# A nanobody against a UpxY family transcription antiterminator

How does a binder hold on to a surface where acidic, basic and aromatic side chains lie close together? Charged groups pulled out of water need new polar partners, while rings need a surface that fits them. The target here, a UpxY family transcription antiterminator from Membranihabitans, poses both problems in one site.

Target sequence: MALLDDKKHWYAVRTRNRSEKWVVQQLHDKDVEAWIPLKWSIKKYPGRTRKTQIPLIYGYVFVFIDQREYVKVLEAEGVFEFVRFNQQIPTIPADQIELLKYITGENQTMKVQMTDSVMERGDQVEIIGGELTGMSGELVEFKGKHRVLMRMENVGISFFIEVPKEKLRKKK

Starting nanobody (VHH) sequence: QVQLVESGGGLVRTGGSLRLSCAASGSSSKIDTVKWYRQAPGLQREWIATIFSSGSTQYASSVEGRFTGSRENEETVYLYLNNLEPEDTAVYYCEVRFEGSDPRYWGQGTQVTVSS

Here is the predicted structure of the unmutated complex.
Amino acid sequence: MALLDDKKHWYAVRTRNRSEKWVVQQLHDKDVEAWIPLKWSIKKYPGRTRKTQIPLIYGYVFVFIDQREYVKVLEAEGVFEFVRFNQQIPTIPADQIELLKYITGENQTMKVQMTDSVMERGDQVEIIGGELTGMSGELVEFKGKHRVLMRMENVGISFFIEVPKEKLRKKK
Amino acid sequence: QVQLVESGGGLVRTGGSLRLSCAASGSSSKIDTVKWYRQAPGLQREWIATIFSSGSTQYASSVEGRFTGSRENEETVYLYLNNLEPEDTAVYYCEVRFEGSDPRYWGQGTQVTVSS
């Protein structure tokens, strides 16, 4: 049995793909705080439009737990394991979770895309205009567009936020 | 001895608002998780909201967008009821779990009545 802190922290859990919402619901039924970022999926059919919310990040669920809840998380059907780094279960800084909640909440028209493939470091930039003023990240080019990359290095997940370049300032 | 008191209910017209509170006393431990339920006459008790220890919230679809839960402090949690409809008429209960504890505690409930 792995030893977690006696205080609650955010952790990432690997789950079966396409089971993330069901895992979150099972955890909530067990009084375990869990969350995943969602995005709208809009499909058009003749005579109608269907909107559903689907996971932004497949195969991951975030949990806010201490040692007492460790086993409850593993008991949820569809949960494989906690994400590990150097044989330890790393915590996720709460401000990274809050950022994800912000950019996927009321601003779901903002284009956010997950990736695990960016290896090169970009220039550090700061957002200087709009709703995300003060946020920092890396300026990268992806699919011909300039984007701000946020790395969650402890769990190996990154995501892009599309921000107009006139709202960016290079940091030194 | 632990005591839970729900309050803030009352009579309100359709479209009105109320603030319910769930206050704990007699425990040395902080409130961990609060769940809100309601029970309308002749119906089964319905879960409507959860406020987790971090302050994060979850809502039943029937109230999402209209009800908002928040933590005031270590002993008190609020549920704001907005844009109330006659179908929201019920006795509202809070269920509390304290830090480091498995037992859950209930209050006596507070009546909410929404008139047309």

All structures and outcomes here are computed rather than measured, with effects on binding assessed from models of the complex. Residues are numbered sequentially along each chain, not by an antibody scheme.

At the start, the binder's CDR2 loop lies against target H28, E33 and F64, while CDR1 and CDR3 form salt bridges with target K8, D31 and E69. Each step mutates the template, meaning the best design so far, and is compared with it.

## The edge of CDR2

Problem 1: What does the binder mutation Q58->F do?

Solution: Predicted affinity rises, and F58 enters the template. Glutamine hydrogen-bonds to target H28 and rests against it, whereas phenylalanine keeps only the packing. Elsewhere, binder F52 gains contact with target D31 and V32, and binder R97 forms a salt bridge with that same aspartate. The benefit may come from this resettling of the interface more than from the ring itself.

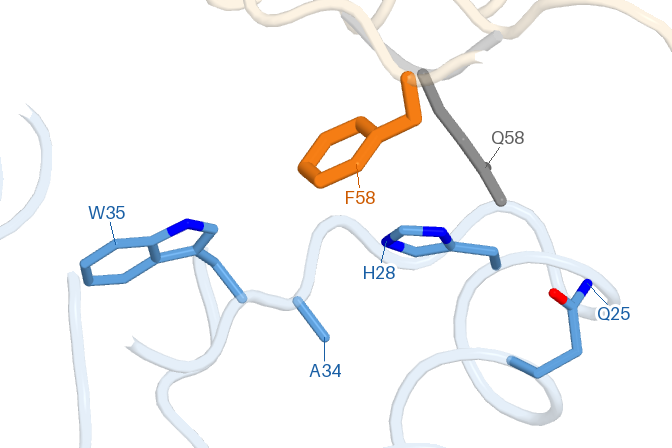
Q58->F beside target Q25, H28, A34 and W35, with the old side chain gray, the new one orange and target residues blue. Here and below, any dashes link polar atoms that lie close in one sampled model; some don't hold up in repeat predictions, and the text doesn't count them.

## CDR3 and CDR1 near target D31

Problem 2: How do D102->E and R104->Y fare together?

Solution: The pair is disfavored by the calculation and is not kept. Binder D102 forms a salt bridge with target R68, but E102 only grazes target R68 and K72. Binder R104 pairs with target D31 and hydrogen-bonds to the backbone of target D29; tyrosine offers D31 a hydrogen bond and packing instead. Lost charge pairing may be the cost, though this step cannot separate the mutations.

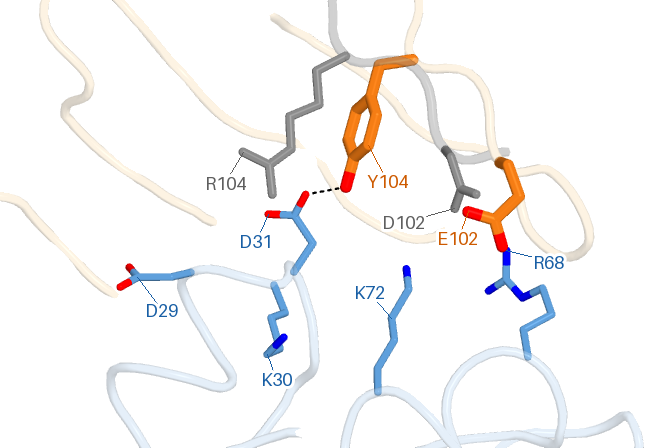
D102->E and R104->Y with target D29, K30, D31, R68 and K72.

Problem 3: What follows from T33->E in CDR1?

Solution: Predicted affinity falls sharply, so T33 stays. Threonine lies against target D31, and glutamate brings a negative charge to that spot. Binder F52 also loses its packing with D31, and binder R97 its salt bridge. Repulsion between the carboxylates is the likely cause.

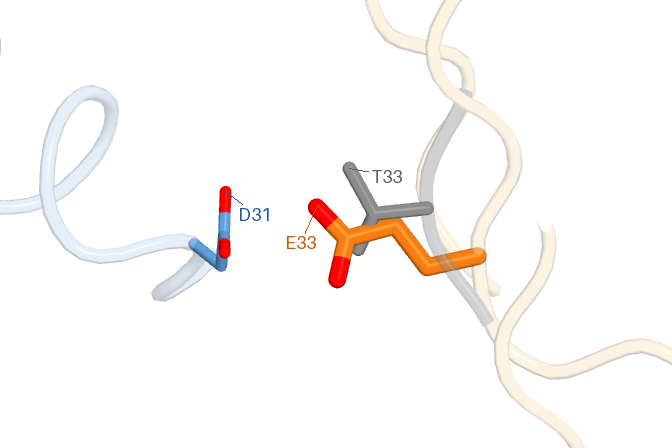
T33->E next to target D31.

## Side chains of CDR2 and CDR3

Problem 4: How does the design respond to F52->K?

Solution: It is expected to be a much weaker binder, and the template stands. Binder F52 spreads across target H28, D31, V32 and E33, while the lysine variant cannot be placed reliably. A flexible, charged chain probably cannot replace the ring's broad face.

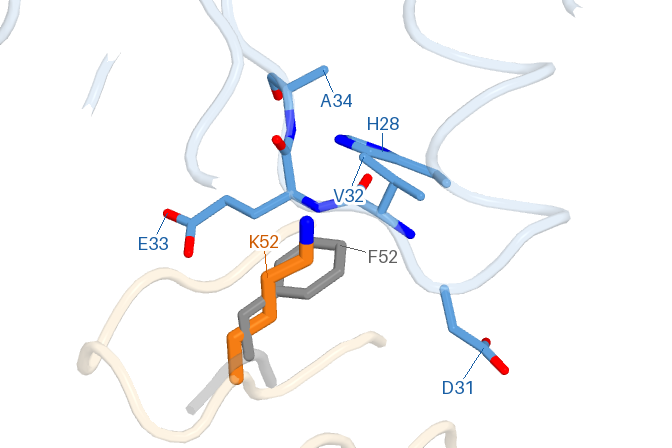
F52->K, laid onto the template's pose, with target H28, D31, V32, E33 and A34.

Problem 5: What is the effect of D102->P?

Solution: The mutation is computed to be unfavorable and is dropped. Proline gives up the salt bridge to target R68 and finds no lasting contact, and binder R97 loses its bridge to target E69. The missing charge, a stiffened CDR3 backbone or both could be responsible.

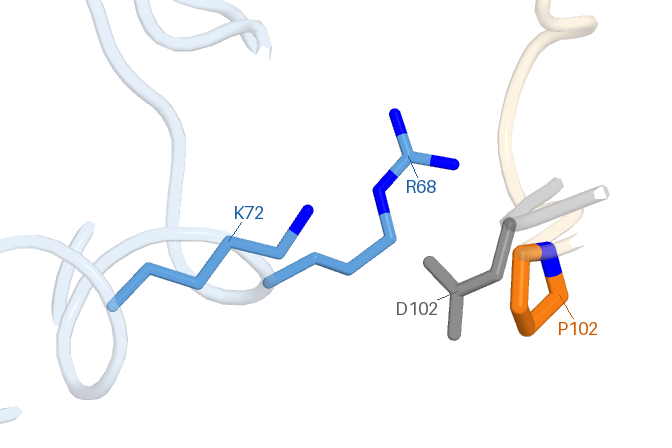
D102->P near target R68 and K72.

Problem 6: What happens with F52->I?

Solution: The calculation strongly disfavors it, and F52 remains. The ring's packing on target H28 and D31 through E33 gives way to an uncertain binding mode. Isoleucine is nonpolar but branched, which suggests that hydrophobicity alone is not enough here.

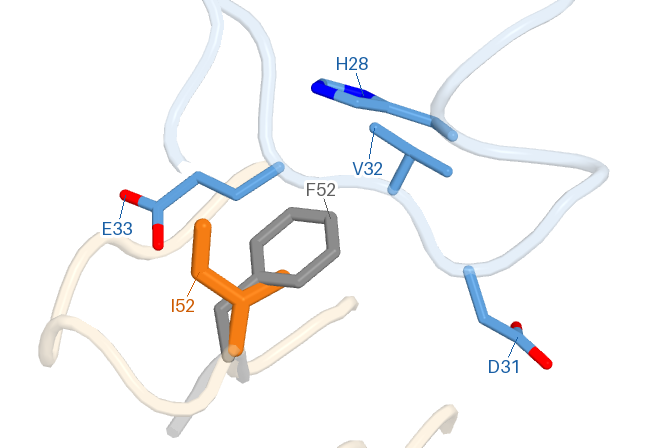
F52->I, superimposed on the template's pose, with target H28, D31, V32 and E33.

Problem 7: How does F52->R compare with the template?

Solution: Predicted affinity falls steeply, and the mutation is discarded. The binder takes a different pose, in which arginine pairs with target D31 and hydrogen-bonds to the backbone of target D29. These polar contacts apparently do not repay the loss of the arrangement built around phenylalanine.

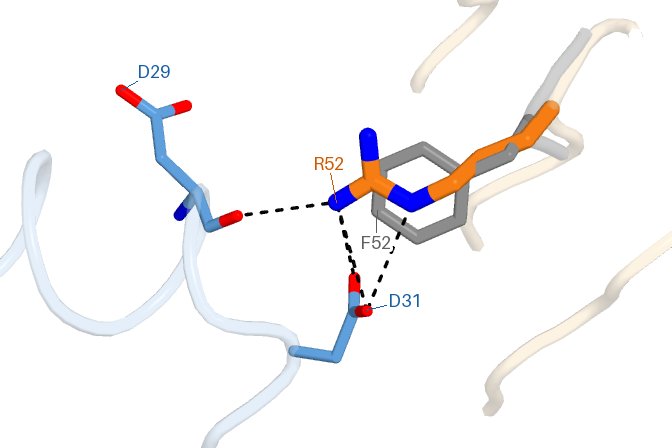
F52->R with target D29 and D31, the old binder laid onto the new pose.

Problem 8: What does F58->L do?

Solution: This variant is expected to be a far weaker binder, so F58 stays. Leucine still touches target H28, as phenylalanine does, and binder F52 loses contact with target D31. Such modest changes do not explain the size of the drop.

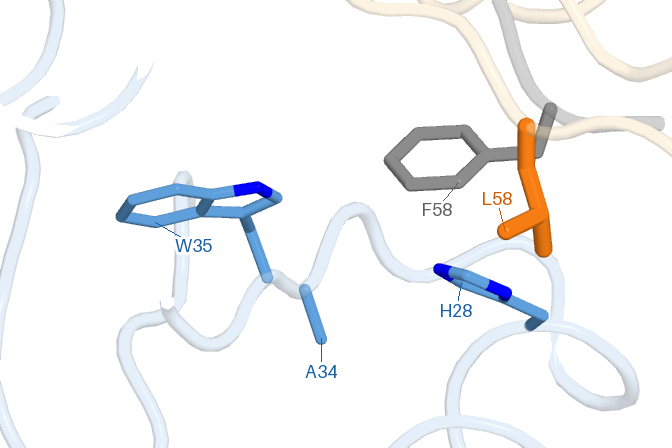
F58->L beside target H28, A34 and W35.

Problem 9: What does D102->E do on its own?

Solution: Predicted affinity is about the same, and the template keeps D102. The longer acid trades a salt bridge with target R68 for one with target K72, so either partner seems to serve. The loss in step 2 therefore probably involves R104->Y, alone or in combination.

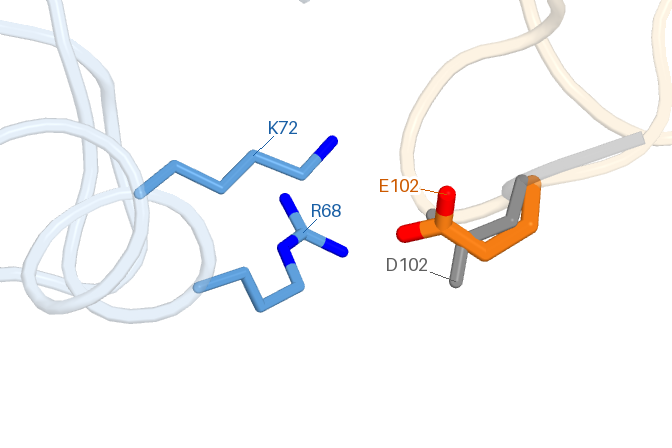
D102->E with target R68 and K72.

Problem 10: How does F52->M fare?

Solution: It is computed to be highly unfavorable and is left behind. No dependable pose replaces the one in which F52 covers target H28 and D31 through E33. Methionine is sizable and nonpolar, but it may lack the flat, rigid shape this surface requires.

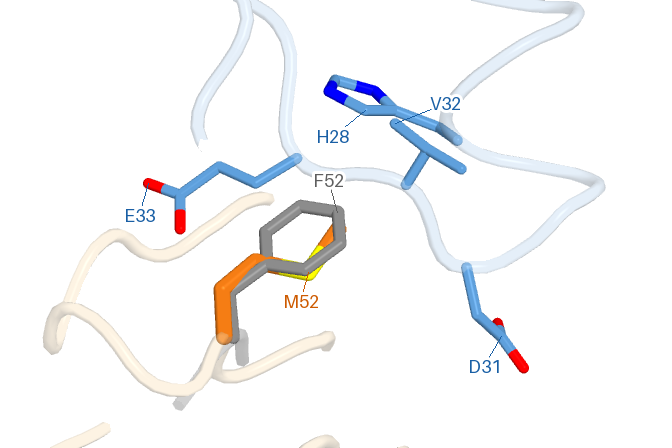
F52->M with target H28, D31, V32 and E33.

Problem 11: What comes of R104->I?

Solution: The calculation shows no real preference, and the template is unchanged. Isoleucine merely brushes target D31, giving up arginine's salt bridge there and its hydrogen bond to target D29. Binder R97 also loses its bridge to target E69 and exchanges one like-charged neighbor, target K8, for another, K72. A positive charge at binder position 104 thus appears dispensable.

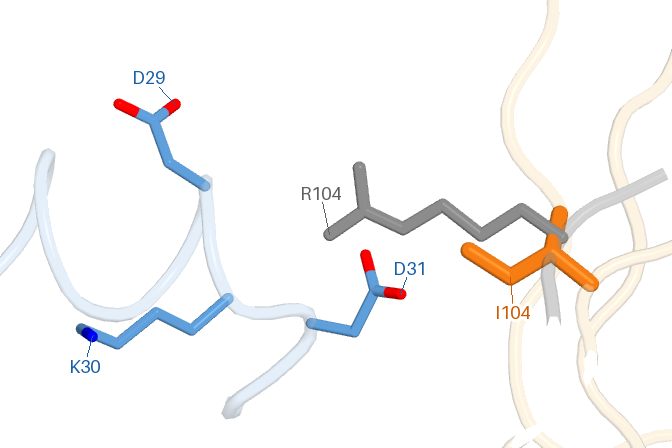
R104->I near target D29, K30 and D31.

## Around target D31 and E33

Problem 12: What is the combined effect of S56->T and R104->K?

Solution: The pair is favored by the calculation, and both mutations join the template. Threonine keeps serine's hydrogen bonds to target E33 and K101 and, with its extra methyl group, also packs against E33. Lysine retains the salt bridge to target D31 but not arginine's bond to the D29 backbone.

Elsewhere, binder S54 gains a backbone hydrogen bond with target E33, binder D32 is no longer close to the like-charged target E69, and binder R97 loses its bridge to target D31. A snugger fit around E33 is a plausible explanation, but neither mutation can be credited alone.

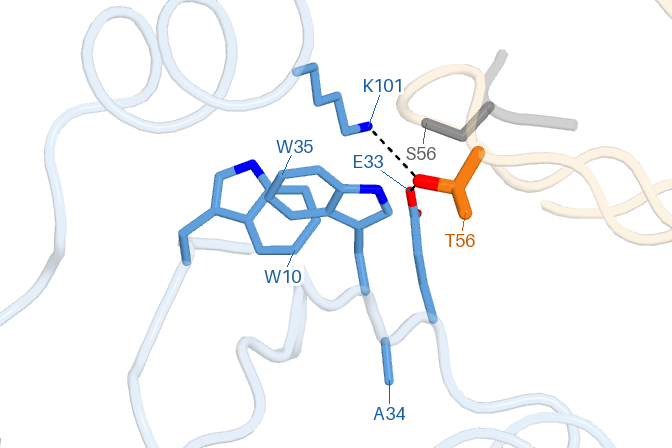
S56->T among target W10, E33, A34, W35 and K101.

Problem 13: How does S54->A change the design?

Solution: It is expected to be a stronger binder, and A54 is carried forward. Serine's side-chain hydrogen bond to target E33 disappears while the backbone bond remains, and alanine contacts target W10 as well as F64. Binder G55 and T56 gain backbone hydrogen bonds with E33. Removing the serine hydroxyl may let the whole turn settle around that glutamate.

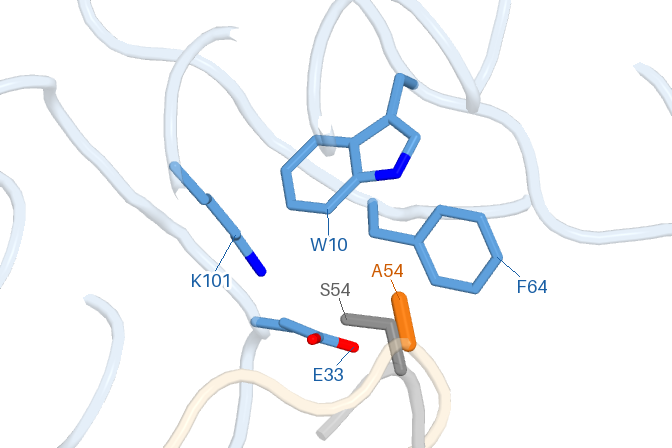
S54->A with target W10, E33, F64 and K101.

## CDR2 against target H28

Problem 14: What does F52->L do in this template?

Solution: Predicted affinity falls a long way, and F52 is retained. The model cannot settle on a position for the leucine variant. Leucine presumably fails to reproduce the ring's fit across target H28, D31, V32 and E33.

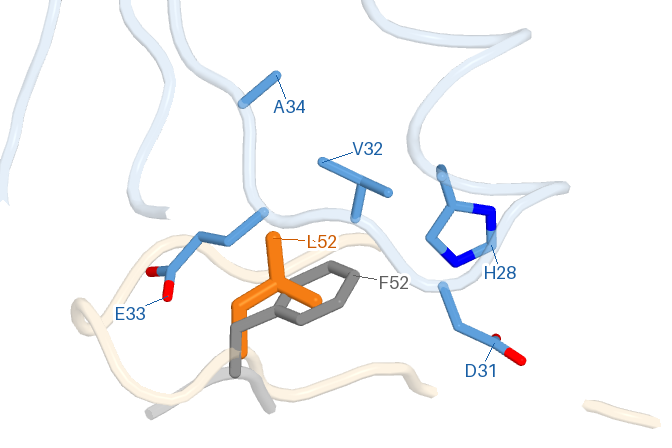
F52->L, laid onto the template's pose, with target H28, D31, V32, E33 and A34.

Problem 15: What results from T50->S together with F52->H?

Solution: The combination is strongly disfavored by the calculation and is set aside. In the template, binder T50 hydrogen-bonds to target H28 and packs against it alongside binder F52; the variant has no trustworthy pose. Histidine's smaller, more polar ring may fit poorly, but its effect cannot be separated from that of T50->S.

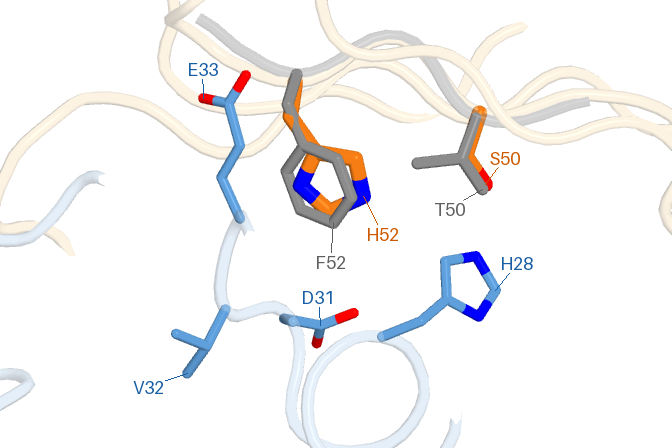
T50->S and F52->H, overlaid on the template's pose, with target H28, D31, V32 and E33.

Problem 16: How does F58->A fare?

Solution: Predicted affinity hardly moves, and the template keeps F58. Phenylalanine here touches target V24 and H28, whereas alanine reaches only H28, and binder W47 and T50 lose their contacts with that histidine. The contacts do not explain why alanine is tolerated when leucine, in an earlier template, is not.

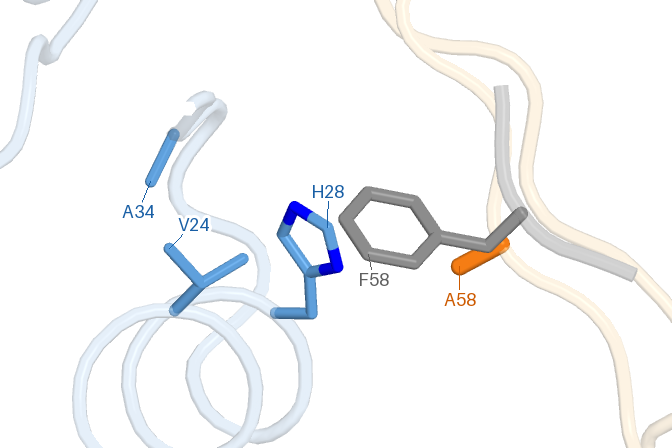
F58->A beside target V24, H28 and A34.

## The CDR2 turn beside target W10 and F64

Problem 17: What is the effect of A54->G?

Solution: The mutation is computed to be roughly neutral, so A54 stays. Glycine keeps the backbone hydrogen bond with target E33 but loses alanine's packing on target W10 and F64. Binder S53 also loses its bonds to E33, and binder D32 again approaches target E69. The methyl group's packing therefore seems not to be essential.

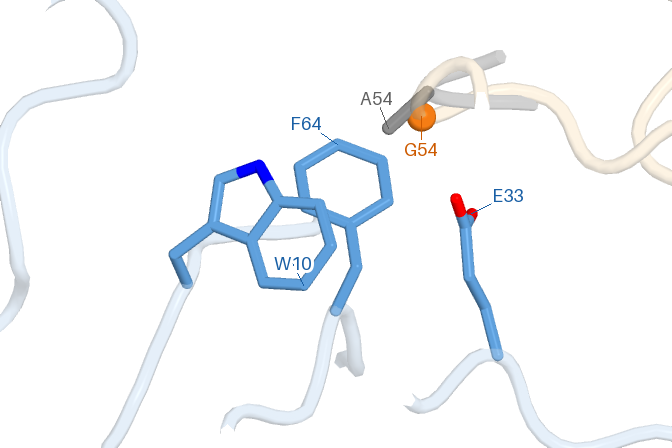
A54->G with target W10, E33 and F64.

Problem 18: What happens with A54->Y?

Solution: The variant is expected to bind about as well as the template and does not replace it. Tyrosine preserves alanine's contacts, reaches target A94 and E98, and hydrogen-bonds to E98. The added contacts bring no clear gain, perhaps because ordering and desolvating a larger side chain offsets them.

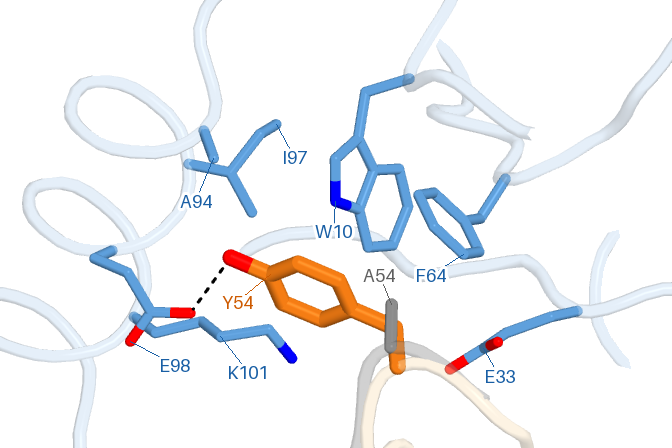
A54->Y among target W10, E33, F64, A94, I97, E98 and K101.

## The whole interface

The best design overall comes from step 13 and carries S54->A, S56->T, Q58->F and R104->K. Its predicted affinity is far above that of the starting nanobody, and its interface is modelled with confidence.

Final sequence: QVQLVESGGGLVRTGGSLRLSCAASGSSSKIDTVKWYRQAPGLQREWIATIFSAGTTFYASSVEGRFTGSRENEETVYLYLNNLEPEDTAVYYCEVRFEGSDPKYWGQGTQVTVSS

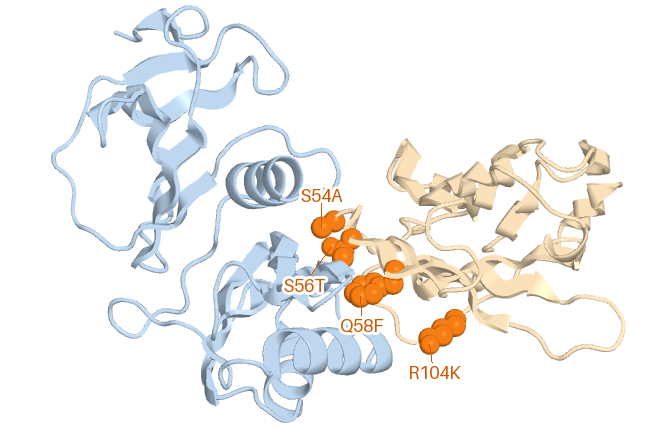
The whole final complex, with the target pale blue, the binder pale orange and the side chains that differ from the start as orange spheres.

The predictions favor an interface centered on CDR2. Their clearest demand is phenylalanine at binder position 52, lying across target H28 and D31 through E33. Next to it, they favor a turn at binder positions 53 to 56 that makes backbone hydrogen bonds with target E33. Alanine is preferred to serine at 54, with glycine and tyrosine doing about as well as alanine, and threonine at 56 is favored in combination with lysine at 104. At 58, phenylalanine is preferred to glutamine, although alanine is tolerated.

Around this core, the favored design pairs binder D32 with target K8, binder K35 and K104 with target D31, binder R97 with target E69, and binder D102 with target R68. Either acid serves at 102, and the charge at 104 appears optional. The predictions argue against aliphatic or positively charged replacements at binder position 52, leucine at 58, proline at 102, and an acid at 33, where it would face target D31.